Designing a minibinder against a Pseudomonas glycerol-3-phosphate regulon repressor

The target was the DeoR family glycerol-3-phosphate regulon repressor from Pseudomonas.

Target sequence: MSSSSPLPSQSEQPELGKKGRRQQALLQLLEATSYVSVEQIAERFQITTQTARRDIADLAALGRVTRHHGGVALALGIDVVTYRQRRIERVEAKRRIAQEVVALIPDGASVYLDCGTTCEAVADVLVQRSALKVVTCNLRAASLLAERTDFTIAVPGGFVRNADGSVFGEGAADFLRRFRFDLAIISVSGIEMDGRMADDDHQEVALARTAIALSRTVLLAVDSFKFGRSGLVELGNLRDVSLLVTEAAPPAELIPVIADGKVRVQVCR

Starting binder: PSREELIKKAKKAYKEMMKKYGPDLTEDEKRLVEKSYEFVMYEQEELLLILFLQLLERLREKVERRIRERQ

Co-folded model of the target and the binder:
Amino acid sequence: MSSSSPLPSQSEQPELGKKGRRQQALLQLLEATSYVSVEQIAERFQITTQTARRDIADLAALGRVTRHHGGVALALGIDVVTYRQRRIERVEAKRRIAQEVVALIPDGASVYLDCGTTCEAVADVLVQRSALKVVTCNLRAASLLAERTDFTIAVPGGFVRNADGSVFGEGAADFLRRFRFDLAIISVSGIEMDGRMADDDHQEVALARTAIALSRTVLLAVDSFKFGRSGLVELGNLRDVSLLVTEAAPPAELIPVIADGKVRVQVCR
Amino acid sequence: PSREELIKKAKKAYKEMMKKYGPDLTEDEKRLVEKSYEFVMYEQEELLLILFLQLLERLREKVERRIRERQ
Repeated sequence: MSSSSPLPSQSEQPELGKKGRRQQALLQLLEATSYVSVEQIAERFQITTQTARRDIADLAALGRVTRHHGGVALALGIDVVTYRQRRIERVEAKRRIAQEVVALIPDGASVYLDCGTTCEAVADVLVQRSALKVVTCNLRAASLLAERTDFTIAVPGGFVRNADGSVFGEGAADFLRRFRFDLAIISVSGIEMDGRMADDDHQEVALARTAIALSRTVLLAVDSFKFGRSGLVELGNLRDVSLLVTEAAPPAELIPVIADGKVRVQVCR
Repeated sequence: PSREELIKKAKKAYKEMMKKYGPDLTEDEKRLVEKSYEFVMYEQEELLLILFLQLLERLREKVERRIRERQ
């Protein structure tokens, strides 16, 4: 507990006692890990499972968390004020990242654009470039660019994943092998402190790995909430990335990985 | 602080870390710190210098805890 980042609540907060500090630390943990079991909470904070369930109940009543089988995750949409503020902050962070990414792309470049909301934000800004050749699994990005630009745009064939409009399927990786890219722009669900990068879907990872292998430069675009998070499917390691673009300084624990890979780090401002 | 000031701080912090705590570092820890120092001193980018100083502070805390627990 003492090694945690300080919460903004270290000043005088008359209601924030030992219980309140623990509950804030749990929310901070959930921001980094997305899900924790009741048993993990009890172990981490050295409390009983009964106390952990009480904390979960308190936070759920405030709309801060949602109970899932055996554990808890951050609630989205229950705390309208907190959700609205977080959406604005995350959207703005992605927009700033996108502007920094696009500034690094020369006109005429061949680009692979990954799926996900960060890469959709990049697509919004790509209209500022000229004569790009874009290959993307992201149907929303492809549609936007086709409407607003005269870029050469290619999309692998396959099935649309309803959640985010990404296209995957048989032969998508083979389709990509017909191309070579100056730049692959990828994003991930999490980056662990040893540099392991992960995402949630095997098909997404398989396609991203293929695109990385076909690219001269690999740019990782992630917001800072991704540091310290894990994911289901390992994609690779940050040490193998050419550039990291993010809106806030990465954790110092990643310096050895960054040094090992000679990764360029660009923090937006 | 200026880039020049950060460079001086990083050099000083590294030398002190290795002199005072070097015997208590594992071989892996030594390699990581040495490699990170070489990279950060070659690049001399403000962000990397700041992060390296933070890495050393966290390592110092870890090693001091390790020493206390042996006593």

All structures and effects on binding described here were computed, and none was measured by experiment.

Step 1. With the starting binder as the baseline, Leu32→Lys raised predicted affinity sharply. On the binder's second helix, leucine and lysine both rested against target Pro256, so the contacts did not explain the gain. Possibly lysine suited a partly exposed site, laying its carbon chain on the proline while its charge stayed in water. This variant became the template, the design on which further changes were made.

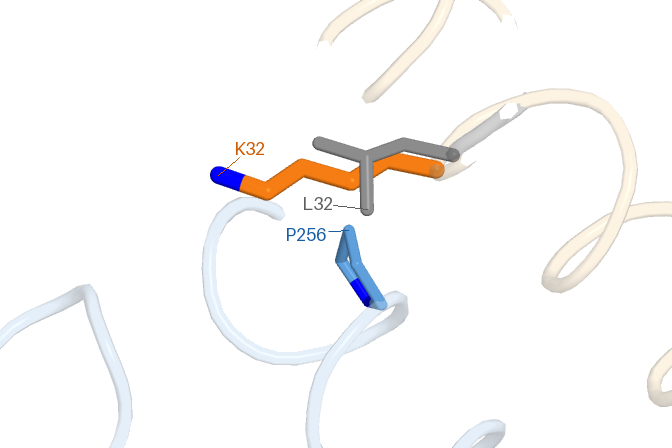
Binder Leu32→Lys beside target Pro256, with the old side chain in gray, the new one in orange and the target in blue. These views use one predicted model apiece and draw its polar contacts as dashes; the description keeps to bonds found in a majority of the models.

Step 2. Leu51→Ile made the binder's predicted binding far worse. From the third helix, leucine had lain against target Pro250, Ala252 and Ile255. Isoleucine kept these neighbours and added Ala249, so lost contact was not the explanation. Its branch next to the backbone may have suited the helix or the packing poorly. Leu51 stayed.

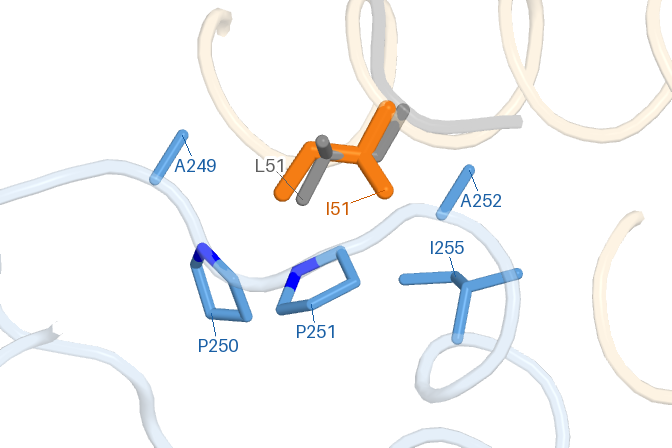
Binder Leu51→Ile with target Ala249, Pro250, Ala252 and Ile255.

Step 3. Introduced into the template, Leu51→Phe was a major setback for modelled binding. The variant could not be placed reliably on the target. A rigid aromatic ring was probably too bulky for the space leucine filled between target Pro250 and Ile255, and the change was dropped.

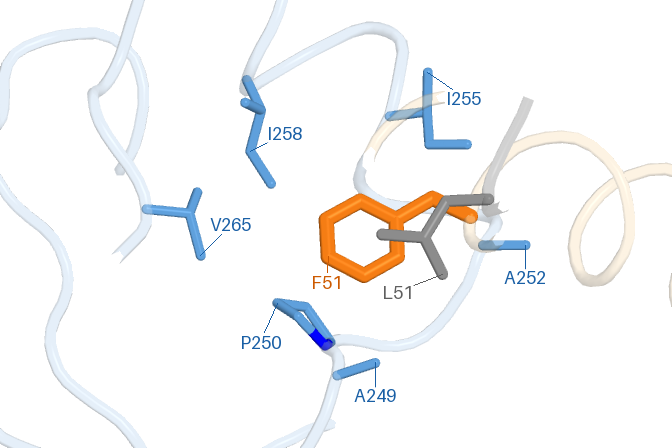
Binder Leu51→Phe with target Pro250, Ala252, Ile255 and Val265.

Step 4. In the Leu51→Met variant, the computed interaction was weakened. Methionine still met target Pro250 and Ile255 but lost Ala252. A flexible, unbranched hydrophobic chain seemed only a partial substitute for the forked tip of leucine, which was retained.

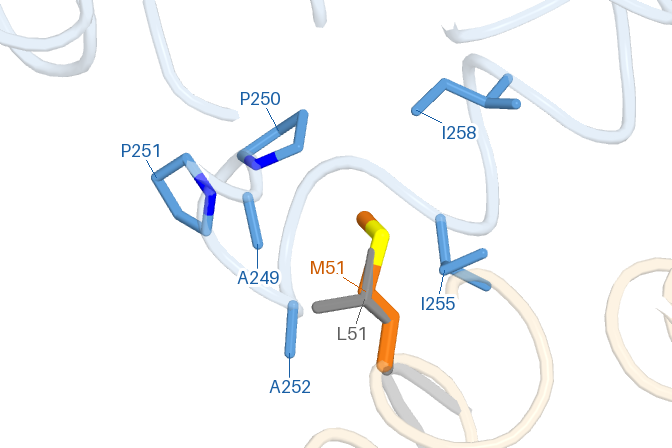
Binder Leu51→Met near target Pro250, Ala252 and Ile255.

Step 5. The Leu48→Asp variant was expected to bind far less avidly than the template. Leucine, on the third helix, had only grazed target Ile255 and Ile258, yet with aspartate no dependable complex emerged. Holding a charge beside those nonpolar side chains was presumably costly. The template kept leucine.

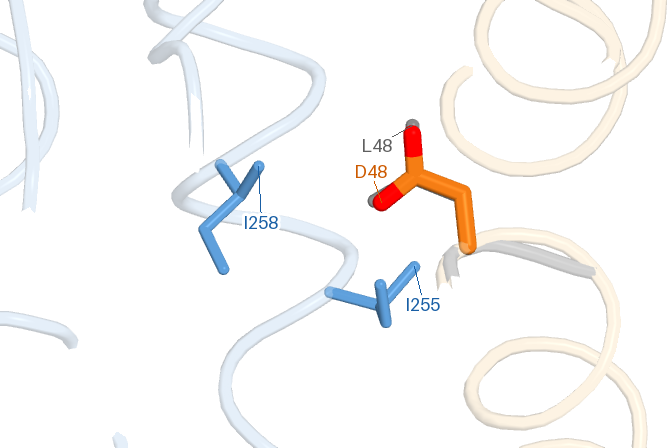
Binder Leu48→Asp, laid onto the earlier design's pose, with target Ile255 and Ile258.

Step 6. The point about Leu55→Asn was that it greatly weakened the predicted interaction. Farther along the third helix, leucine had covered target Ala252, Ile255 and Pro256; with asparagine, the binder's placement became uncertain. A polar amide likely found little on that patch to replace its hydrogen bonds to water. The change was set aside.

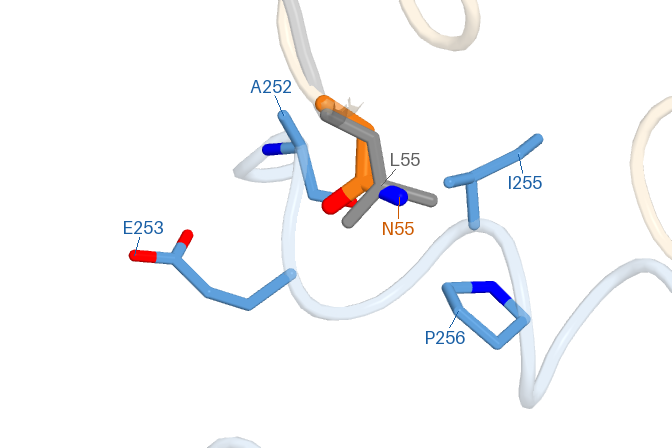
Binder Leu55→Asn with target Ala252, Glu253, Ile255 and Pro256.

Step 7. Relative to the template, Leu51→Glu lowered computed affinity steeply. Leucine's packing on target Pro250, Ala252 and Ile255 gave way to no clear binding arrangement, plausibly because these side chains offered a carboxylate no partner. The template stood.

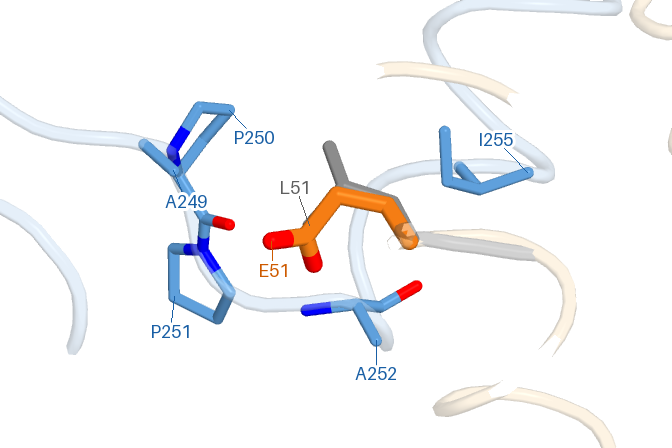
Binder Leu51→Glu, overlaid on the earlier design's pose, with target Pro250, Ala252 and Ile255.

Step 8. Leu55→Ile was predicted to make the design bind much worse, and it was not kept. Where leucine had met target Ala252, Ile255 and Pro256, its isomer gave no trustworthy pose. Hydrophobicity alone appeared insufficient: isoleucine carries its bulk nearer the backbone and is less favourable in a helix.

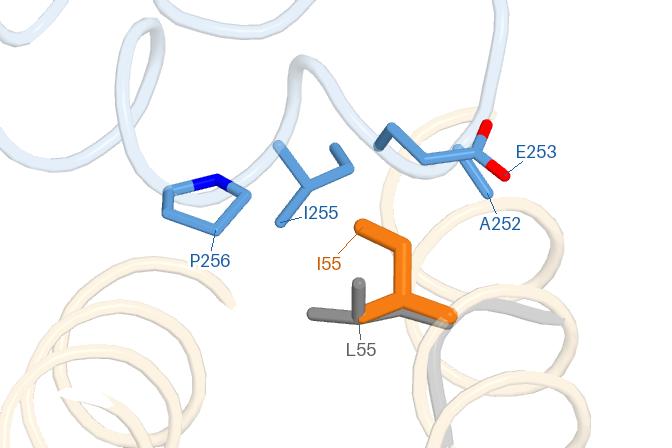
Binder Leu55→Ile, laid onto the earlier design's pose, with target Ala252, Ile255 and Pro256.

Step 9. Placed in the template, Phe39→Glu was a severe setback for predicted binding. The ring had projected from the second helix onto target Ile258, Ala259 and Lys262. Glutamate might in principle have paired with that lysine, but the variant found no settled position, suggesting that broad nonpolar contact mattered more. Phe39 remained.

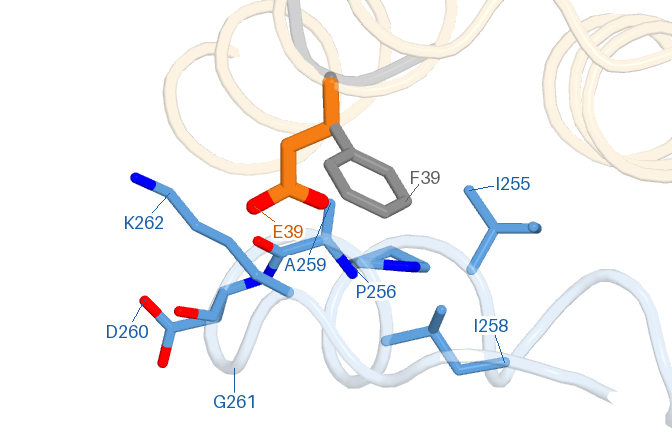
Binder Phe39→Glu, overlaid on the earlier design's pose, with target Ile258, Ala259 and Lys262.

Step 10. In the Leu51→Trp variant, the modelled interaction was drastically weakened. No reliable complex was obtained. As with phenylalanine, the ring system probably exceeded the room beside target Pro250, Ala252 and Ile255, and leucine again stayed.

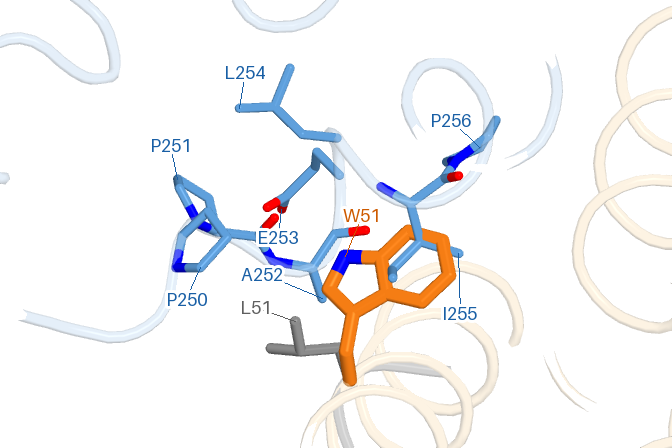
Binder Leu51→Trp, laid onto the earlier design's pose, with target Pro250, Ala252 and Ile255.

Step 11. The Ser36→Asp variant was predicted to bind much less avidly than the template. Serine, on the second helix, had lightly brushed target Ile255, Pro256 and Ala259, whereas aspartate left the binding geometry unresolved. A larger, charged group may have been hard to accommodate so near a nonpolar surface. Ser36 was kept.

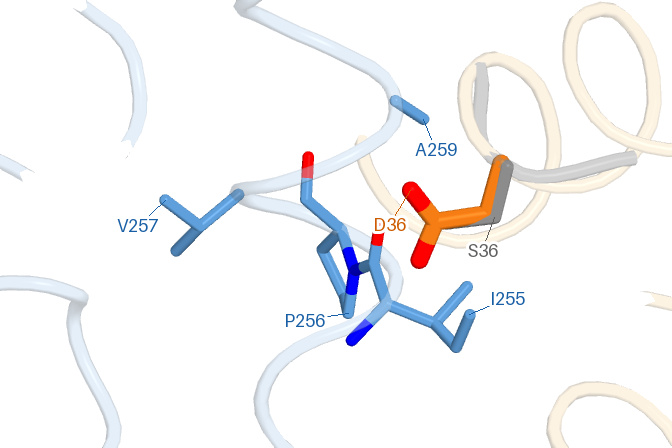
Binder Ser36→Asp, overlaid on the earlier design's pose, with target Ile255, Pro256 and Ala259.

Step 12. The thing to note about Lys32→Phe was that it weakened the computed interaction heavily. Lysine had leaned on target Pro256, while the phenylalanine variant had no convincing placement. Both hydrophobic residues tried here thus trailed lysine, consistent with a partly exposed site. Lys32 stayed.

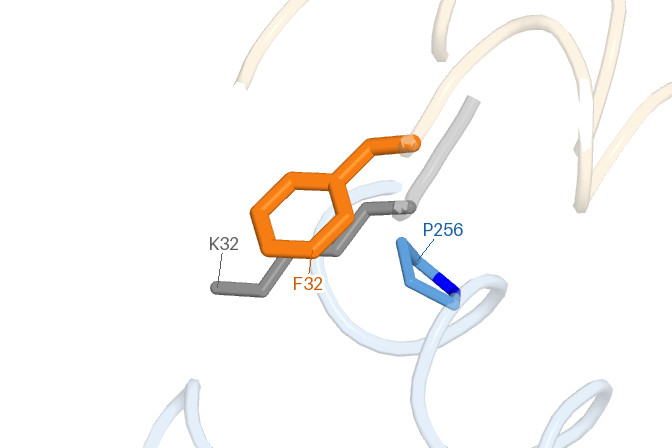
Binder Lys32→Phe beside target Pro256.

Step 13. With the template as the baseline, Phe52→Ile lowered predicted affinity. Either residue at this third-helix position made only glancing contact with target Ile255, leaving the loss unexplained by the interface. The ring, which was retained, may have supported the binder's own fold.

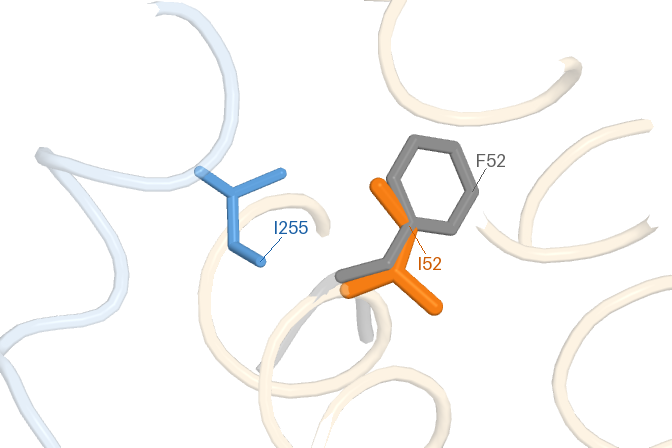
Binder Phe52→Ile beside target Ile255.

Step 14. Leu55→Phe made the design bind better in the prediction. Phenylalanine covered the same target residues as leucine, Ala252, Ile255 and Pro256, and binder Val40 now reached Ile255 too. The flat ring may have matched this patch more fully and adjusted how the binder sat. Phe55 joined Lys32 in the template.

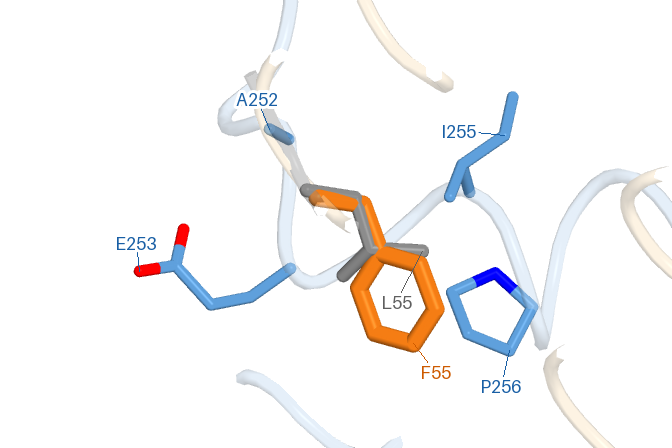
Binder Leu55→Phe with target Ala252, Glu253, Ile255 and Pro256.

Step 15. Introduced into this template, Leu48→Tyr was an improvement for modelled binding. Leucine had merely skimmed target Ile255 and Ile258, whereas tyrosine packed against Ile255 and Val265 and hydrogen-bonded to the backbone of Val263 and Val265. Binder Leu47 also regained a contact with target Val267 seen in the starting design. The ring apparently supplied nonpolar surface while carrying its hydroxyl to the edge of a target strand. Tyr48 was carried forward.

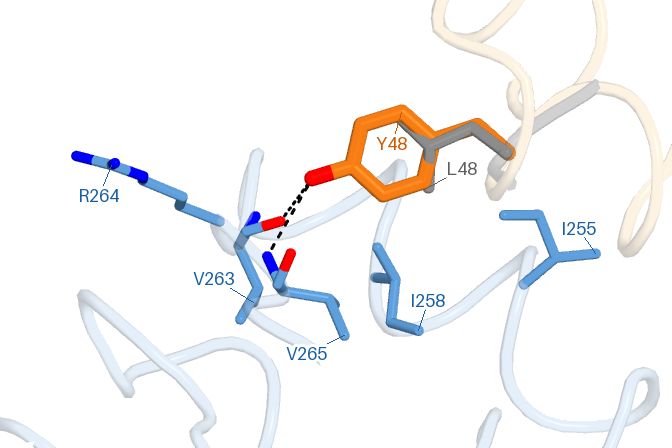
Binder Leu48→Tyr with target Ile255, Ile258, Val263 and Val265.

Step 16. In the Tyr48→Val variant, the predicted interaction was weakened. Valine still touched target Ile255 but lost the Val265 packing and the backbone hydrogen bonds. Reach and hydroxyl went together, so their contributions could not be separated. Tyr48 stayed.

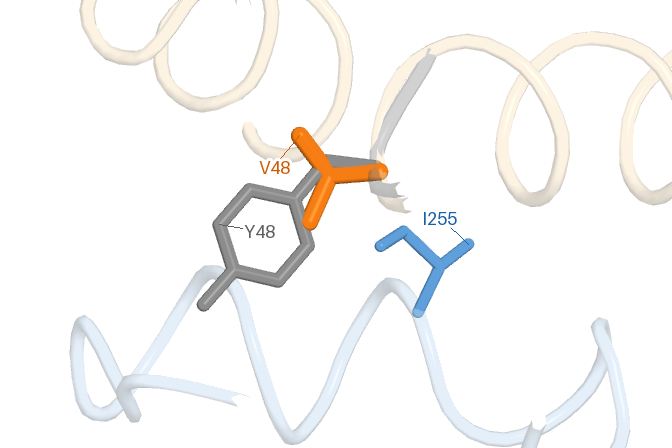
Binder Tyr48→Val beside target Ile255, with the old binder laid onto the new pose.

Step 17. The Phe55→Asp variant was expected to bind far less avidly than the template. With the ring gone from target Ala252, Ile255 and Pro256, no well-defined complex remained. A short, charged side chain presumably suited that patch poorly, and nearby target Glu253 may have repelled it. Phe55 was retained.

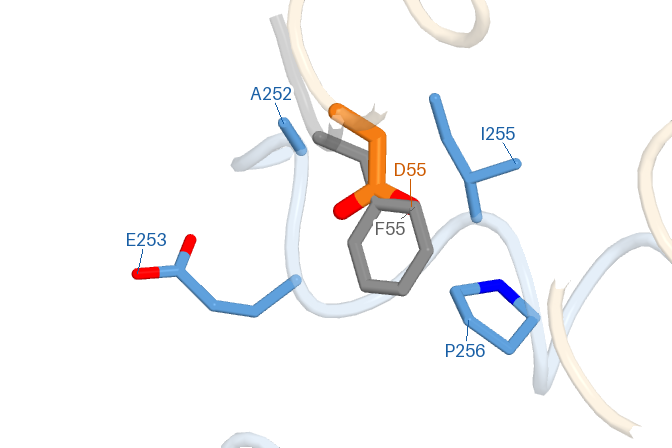
Binder Phe55→Asp with target Ala252, Glu253, Ile255 and Pro256.

The best design overall came from step 15 and combined Leu32→Lys, Leu55→Phe and Leu48→Tyr. Its interface was modelled with confidence, and its predicted binding was far better than that of the starting binder.

Final binder: PSREELIKKAKKAYKEMMKKYGPDLTEDEKRKVEKSYEFVMYEQEELYLILFLQFLERLREKVERRIRERQ

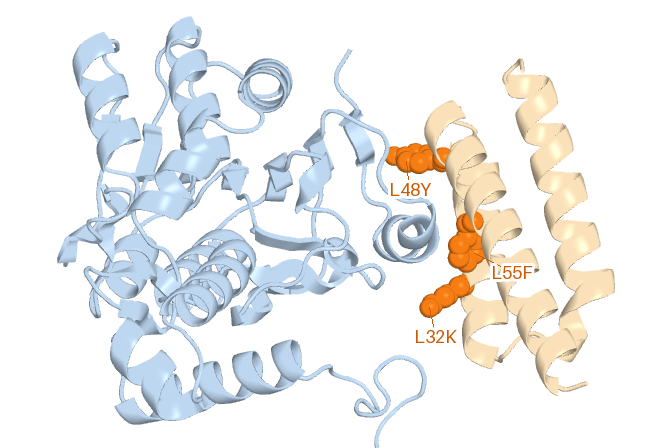
The whole final complex, with the target in pale blue, the binder in pale orange and the side chains that differ from the start as orange spheres.

Taken together, the predictions favoured a binder that covered the nonpolar surface around target Ile255 with carefully shaped side chains. On the binder's third helix, that meant leucine at 51, phenylalanine at 55, and tyrosine at 48 to reach the target backbone, with phenylalanine preferred to isoleucine at 52. On the second helix, it meant phenylalanine at 39, a small serine at 36 and lysine at 32. Binder Val40 and Leu47 added packing, while binder Lys35 and Arg58 formed salt bridges with target Asp260 and Glu253, respectively, although none of these was varied.

The predictions disfavoured acidic residues at binder positions 36, 39, 48, 51 and 55, even where the original contact was light, as well as asparagine at 55. Nor were hydrophobic residues interchangeable: the choices to avoid were isoleucine at 51 or 55, aromatic rings or, less severely, methionine at 51, valine in place of tyrosine at 48, and leucine or phenylalanine at 32.